The target is the propanediol utilization protein PduA, from Eubacteriales: MGKAYGFFEIPSVTAAVVAVDIMCKTADVQFVTWEKKLGGRLVTIIIRGDVSAVAQAIEAAEQNGIKKPVSTVVIPSPHEEILRIINTSVNKVV

The starting design is a 66-residue minibinder: SPSNAMRRKLLKEVKKKLRKAVKAGNFFRIIVTVSEAYQLIEAFKDSDDKEVKKLIKEIEKIVRAI

The two are predicted to dock like this:
Amino acid sequence: MGKAYGFFEIPSVTAAVVAVDIMCKTADVQFVTWEKKLGGRLVTIIIRGDVSAVAQAIEAAEQNGIKKPVSTVVIPSPHEEILRIINTSVNKVV
Amino acid sequence: SPSNAMRRKLLKEVKKKLRKAVKAGNFFRIIVTVSEAYQLIEAFKDSDDKEVKKLIKEIEKIVRAI
């Protein structure tokens, strides 16, 4: 059974750092990476774990973070091309 | 089950969304749209319609270039 992935889009790097800390302290999830856009004014956090853990982590960051997320989604068993895109984001440097 | 005309319409729409998300560099939208695209591809992969098959290949090519 593959791991679920959570995506949490938030409008600042500072808010993203706080959100990641909450997520990892709330549930058994792994921080995978983040994708920063607009000079860091839009950050997508990527976490993985069991579906329930990922959902709990996202909910906690929504409730207890310093800013509301713009968008969130949980993908329970992402397609291999989604996994490749995530890994490309992780491995941007040779 | 959807008609071939409806299948072509849905695939054309997701292809357009995918190109827009990639052009904008919007990571969140790319992830969601790739997921939607592969749901449609899995649903329609057994179609005998030539245009449906062509659209699927075009979408796969866009995704692989990301």

The site on the target spans a patch of strands (F7, F8, E9, E35, K37, L42, T44, I46, S71, T72, V73 and I75), the loop residue H79 and a helical stretch (E81, I82, R84 and I85). The binder meets it with F27, F28, I31, V34 and Y38 on its second helix, V63 on its third and I66 at its C-terminus.

All structures and binding outcomes here are computed, and none has been tested by experiment. Each variant adds one substitution to the baseline, meaning the best design so far, and is compared with it.

## N26R

Would the N26R variant be a stronger or a weaker candidate for binding the target? Stronger, the prediction says. The binder's N26, in the loop before the second helix, only grazes the target's E9, and the arginine holds no steady contact. A positive charge near that glutamate may help at a distance, but the contacts do not explain the gain. N26R joins the baseline.

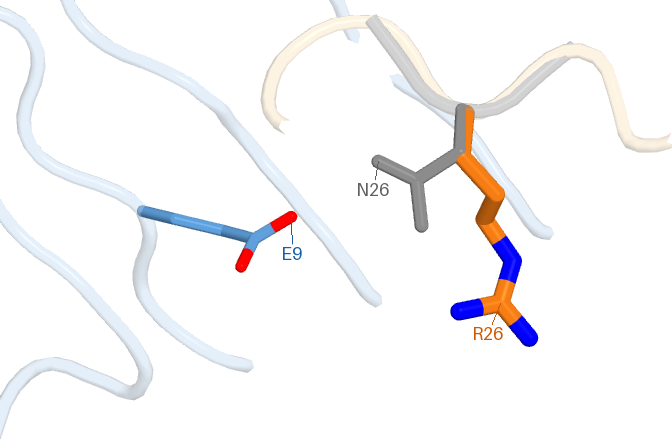
N26R near the target's E9, with the old side chain in gray, the new one in orange and the target's residues in blue. Dashes in these pictures mark polar contacts in a single prediction; the text goes by what most predictions agree on, which may be fewer bonds.

## I66D

If I66D went into the binder, would the complex be more or less stable? Far less stable, as modelled. The binder's terminal isoleucine rests against the target's I85 and makes a backbone hydrogen bond to the target's R84. With aspartate, the binder cannot be placed reliably. A carboxylate might seem a natural partner for R84, but losing the nonpolar cover over I85 probably matters more. I66 stays.

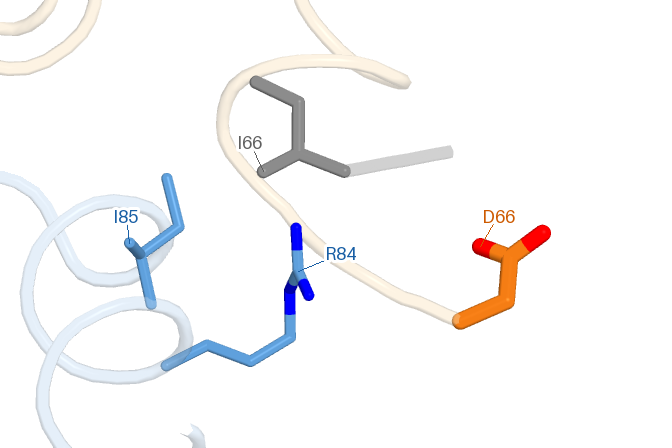
I66D, laid onto the earlier design's pose, with the target's R84 and I85.

## I31F

If I31F were the only difference from the baseline, would binding remain the same? No, it is predicted to fall sharply. The binder's I31, on the second helix, nestles against the target's F7 and I82. Phenylalanine is also hydrophobic, yet the variant has no trustworthy bound arrangement. The likely reason is that a broad, rigid ring does not fit the space isoleucine fills. I31 is kept.

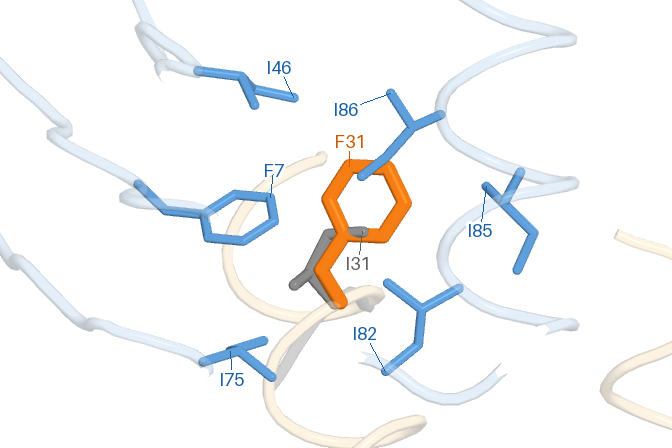
I31F among the target's F7, I46, I75, I82, I85 and I86.

## E36K

Does E36K make a stronger or a weaker candidate? A stronger one, by the computation. Position 36 is on the binder's second helix, and neither side chain makes lasting contact with the target. Reversing the charge could improve long-range attraction to the site's glutamates or affect the binder's own helix, though no contact shows either. The baseline now carries N26R+E36K.

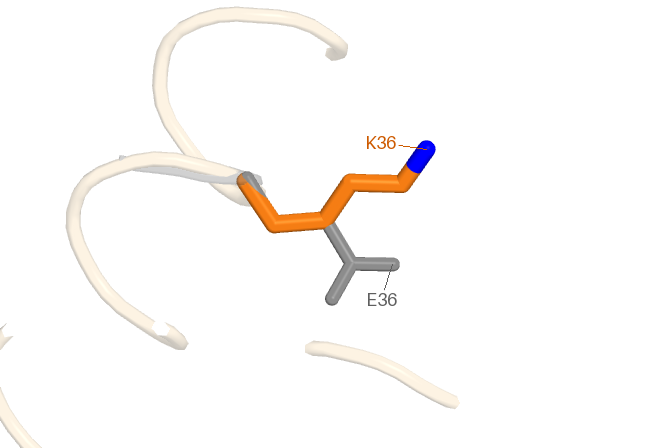
E36K, with no target residue close enough to be drawn.

## I30L

With I30L in the binder, is the complex more or less stable? It is predicted to be about equally stable. The binder's I30, on the second helix, just brushes the target's I85, and leucine gives up that touch. Elsewhere, the binder's R26 gains a salt bridge to the target's E9, with no net benefit. This marginal position seems to accept either aliphatic shape. The baseline keeps I30.

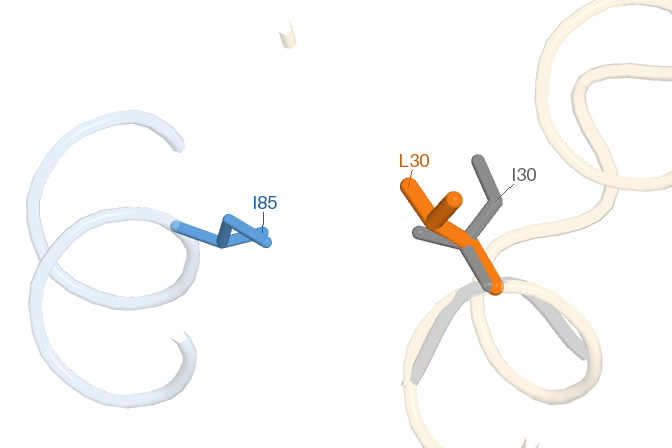
I30L beside the target's I85.

## L55E

Would binding remain the same with L55E as the only change? Yes, it is expected to stay about level. The binder's position 55, on the third helix, makes no steady contact with the target as leucine or as glutamate. That probably explains why so large a change in chemistry passes unnoticed at the interface. L55E is not carried forward.

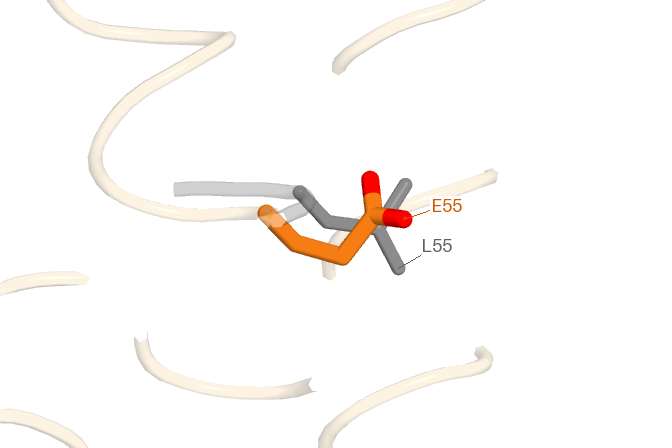
L55E, with no target residue near enough to show.

## A43S

Is the A43S variant a stronger or a weaker candidate? Neither; its predicted binding is about equivalent. The binder's A43 lies late in the second helix, clear of the target. Serine adds a small hydroxyl group that finds no partner across the interface, so there seems little to gain or lose. The baseline is unchanged.

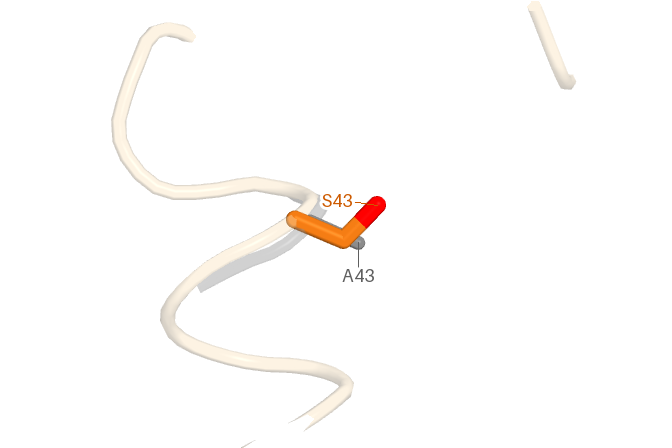
A43S, with no target residue within drawing range.

## V63I

Would V63I leave the complex more or less stable? Less stable, in the model. The binder's V63, on the third helix, lies against the target's E81, while its backbone hydrogen-bonds to the target's R84. Isoleucine keeps both interactions, so the contacts do not account for the decline. Its extra carbon may crowd a spot that valine already fills. V63 remains.

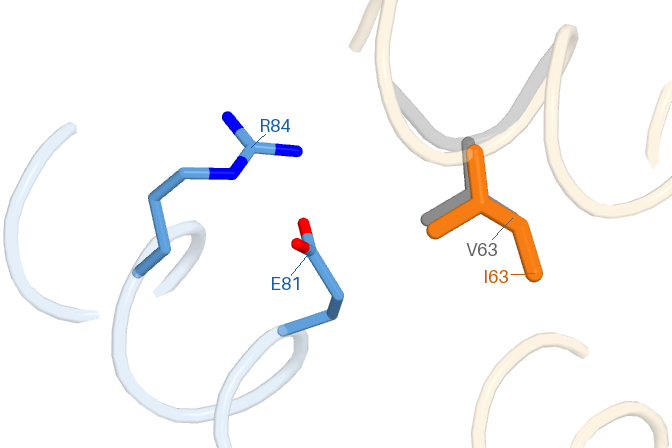
V63I with the target's E81 and R84.

## R26N

If R26N alone is applied to the baseline, does binding stay the same? No, it is predicted to decrease. This restores the binder's original loop residue, now with K36 present. Arginine, which in this baseline skims the target's L42, gives way to an asparagine that skims the target's E9. Such faint contacts explain little, but arginine is preferred with either E36 or K36 in the binder. R26 is retained.

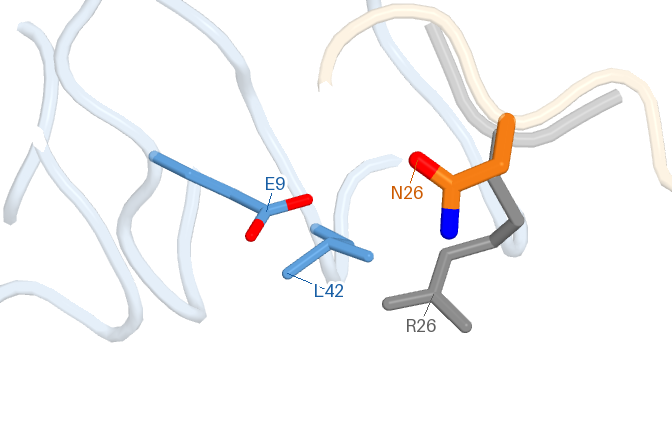
R26N with the target's E9 and L42.

## G25V

Would G25V give a stronger or a weaker candidate for binding? A weaker one, the model suggests. In the binder's loop, glycine and valine alike make only glancing contact with the target's K37. The salt bridge between the binder's R26 and the target's E9 appears again but does not rescue the variant. Glycine allows backbone angles that branched valine resists, so the cost may be strain in the turn. G25 stays.

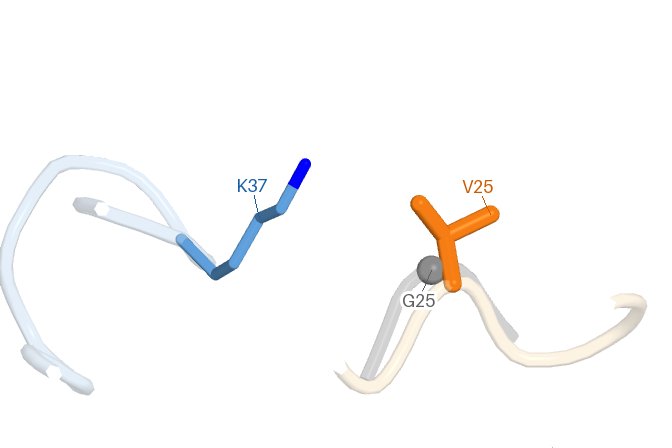
G25V next to the target's K37.

## F27P

If the binder took on F27P, would the complex be more or less stable? Much less stable, according to the prediction. The binder's F27, at the start of the second helix, lies across the target's E35, T44 and I46. Proline still meets E35 and T44 and picks up the target's K37, but no longer reaches I46.

The binder's R26 also pairs with the target's E9, and its I31 gains contact with the target's I82. These additions apparently cannot replace an aromatic ring reaching into the hydrophobic patch, and proline may also constrain the backbone. The baseline keeps F27.

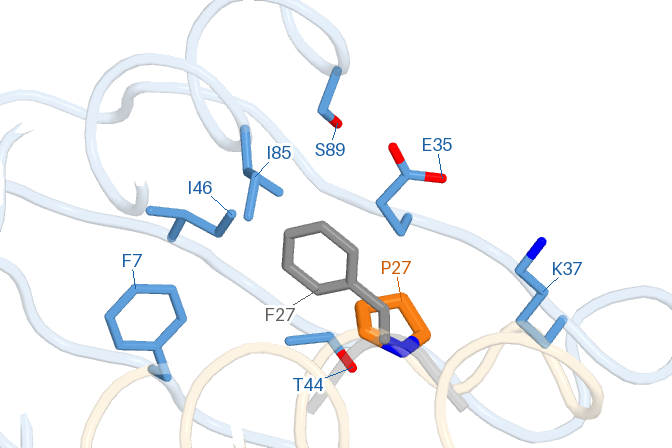
F27P with the target's F7, E35, K37, T44, I46, I85 and S89.

## F28Q

With F28Q as the sole difference, would binding hold steady? No, a large drop is predicted. The binder's F28, on the second helix, spreads over the target's F7, E9, S71, T72 and V73. Glutamine stays against F7 and E9 and forms hydrogen bonds to the F7 backbone and to S71, but lets go of T72 and V73. Polar groups must shed water to make such bonds, so they are probably a poor trade for a buried ring. F28 remains.

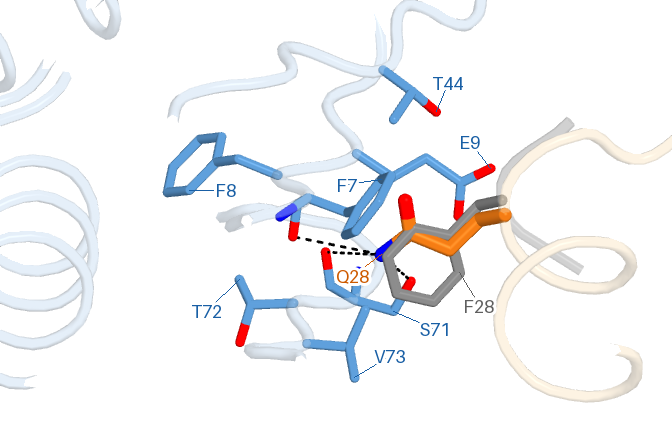
F28Q with the target's F7, F8, E9, T44, S71, T72 and V73.

## I31S

Does I31S make the binder a stronger or a weaker candidate? Far weaker, as computed. In this baseline the binder's I31 leans on the target's F7, and serine still touches that ring. Elsewhere, the binder's F27 loses the target's T44, while its G25 gains a backbone hydrogen bond to the target's K37 and its R26 a salt bridge to the target's E9.

Small, polar serine probably leaves a hydrophobic space underfilled. Together with I31F, this suggests a position that needs a nonpolar side chain of just the right size. I31 stays.

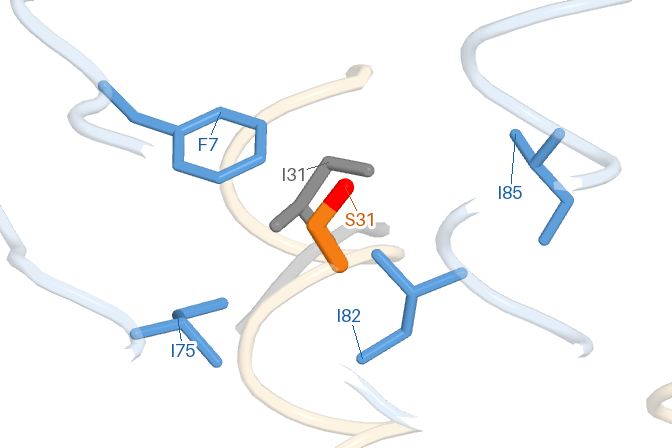
I31S with the target's F7, I75, I82 and I85.

## F27W

Is the complex more or less stable with F27W? Less stable, the prediction indicates. Tryptophan keeps the contacts that the binder's F27 makes with the target's E35, T44 and I46, and extends to the target's F7, I85 and I86. The binder's I31 also gains the target's I82 and I85.

Touching more of the target need not mean fitting it better, and the larger ring may force an awkward arrangement. Since proline fares worse still, phenylalanine seems well sized for this spot, and it is kept.

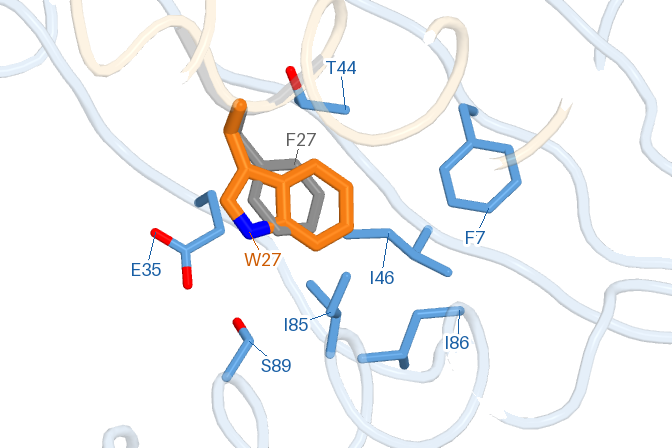
F27W with the target's F7, E35, T44, I46, I85, I86 and S89.

## V63Q

Would binding be unchanged if V63Q were the only substitution? No, it is expected to decrease greatly. Glutamine preserves the backbone hydrogen bond to the target's R84 but loses valine's close fit against the target's E81. New contacts from the binder's I31 to the target's I82 and I85 do not compensate. With isoleucine also disfavored, the position appears to want a compact nonpolar group, perhaps to sit against the carbon portion of E81. V63 is retained.

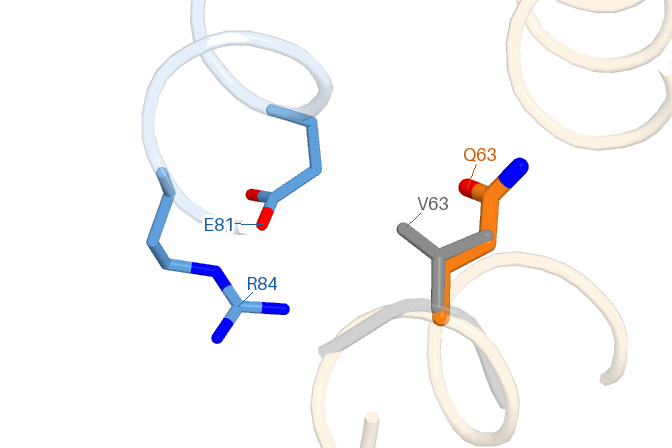
V63Q beside the target's E81 and R84.

## S35N

Would the S35N variant be a stronger or a weaker candidate? Stronger, as modelled. The binder's S35, midway along the second helix, only just reaches the target's I75 and I82. Asparagine settles against both. No new hydrogen bond to the target appears, so the benefit probably comes from a slightly longer side chain closing a gap. The baseline becomes N26R+S35N+E36K.

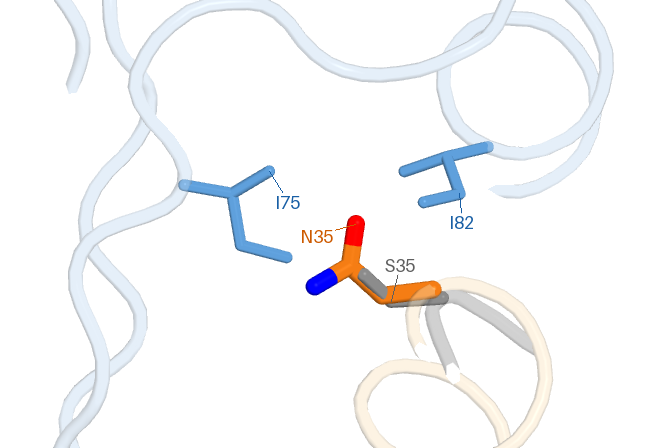
S35N with the target's I75 and I82.

## Y38N

If Y38N went into the binder, would the complex gain or lose stability? It is predicted to lose stability. The binder's Y38, on the second helix, rests against the target's H79 and E81. Asparagine keeps H79 but falls short of E81. The tyrosine ring probably offers reach and a flat surface that a short amide cannot match. Y38 stays.

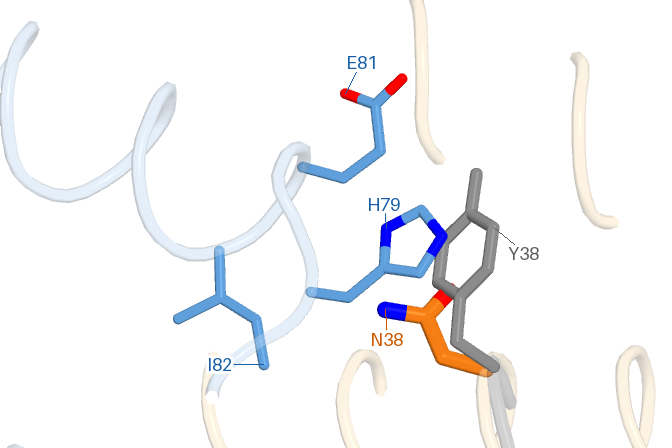
Y38N with the target's H79, E81 and I82.

## I66W

If I66W were the only difference from the baseline, would binding remain the same? No, the computed binding weakens. Tryptophan maintains the binder's contact with the target's I85, but the backbone hydrogen bond to the target's R84 disappears. The bulky ring may shift the end of the chain out of position. The penalty is milder than with aspartate, which fits the idea that nonpolar contact with I85 matters. The baseline keeps I66.

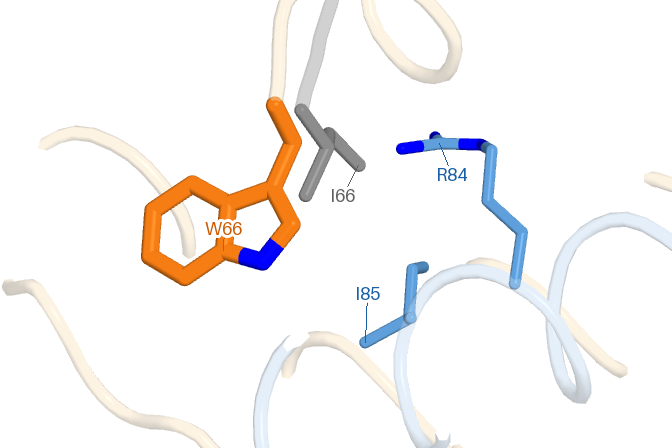
I66W with the target's R84 and I85.

## What this target wants from a binder

The best design overall is N26R+S35N+E36K. Its predicted binding is far better than that of the starting design, and its interface is modelled with confidence.

Its sequence is: SPSNAMRRKLLKEVKKKLRKAVKAGRFFRIIVTVNKAYQLIEAFKDSDDKEVKKLIKEIEKIVRAI

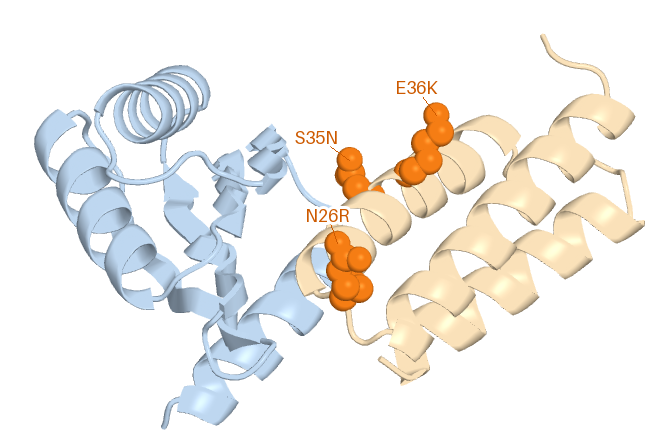
The whole final complex, with the target in pale blue, the binder in pale orange and the side chains that differ from the start as orange spheres.

The predictions favor a closely fitted, mostly nonpolar face on the binder's second helix. They prefer phenylalanine at 27, over the target's E35, T44 and I46, and again at 28, over the target's F7, E9 and S71 to V73. The binder's position 31 suits a medium aliphatic side chain, isoleucine, against the target's F7. Further along, asparagine at 35 fills the space by the target's I75 and I82, and tyrosine at 38 spans the target's H79 and E81. The binder's V34 also contacts the target's I82, though no variant tests it.

At the binder's C-terminal end, the predictions favor compact valine at 63 against the target's E81 and isoleucine at 66 against the target's I85, both with backbone hydrogen bonds to the target's R84. Around the interface, they prefer glycine at the binder's position 25 and positive charges at 26 and 36, although steady contacts do not explain those charges' benefit. The binder's positions 30, 43 and 55 tolerate the one substitution tried at each.

The predictions argue against larger side chains at the binder's positions 27, 31, 63 and 66, against polar or charged replacements at 28, 31, 63 and 66, and against giving up the ring at 27 or 38. In these models, an added hydrogen bond, salt bridge or wider footprint does not make up for a side chain that fits poorly.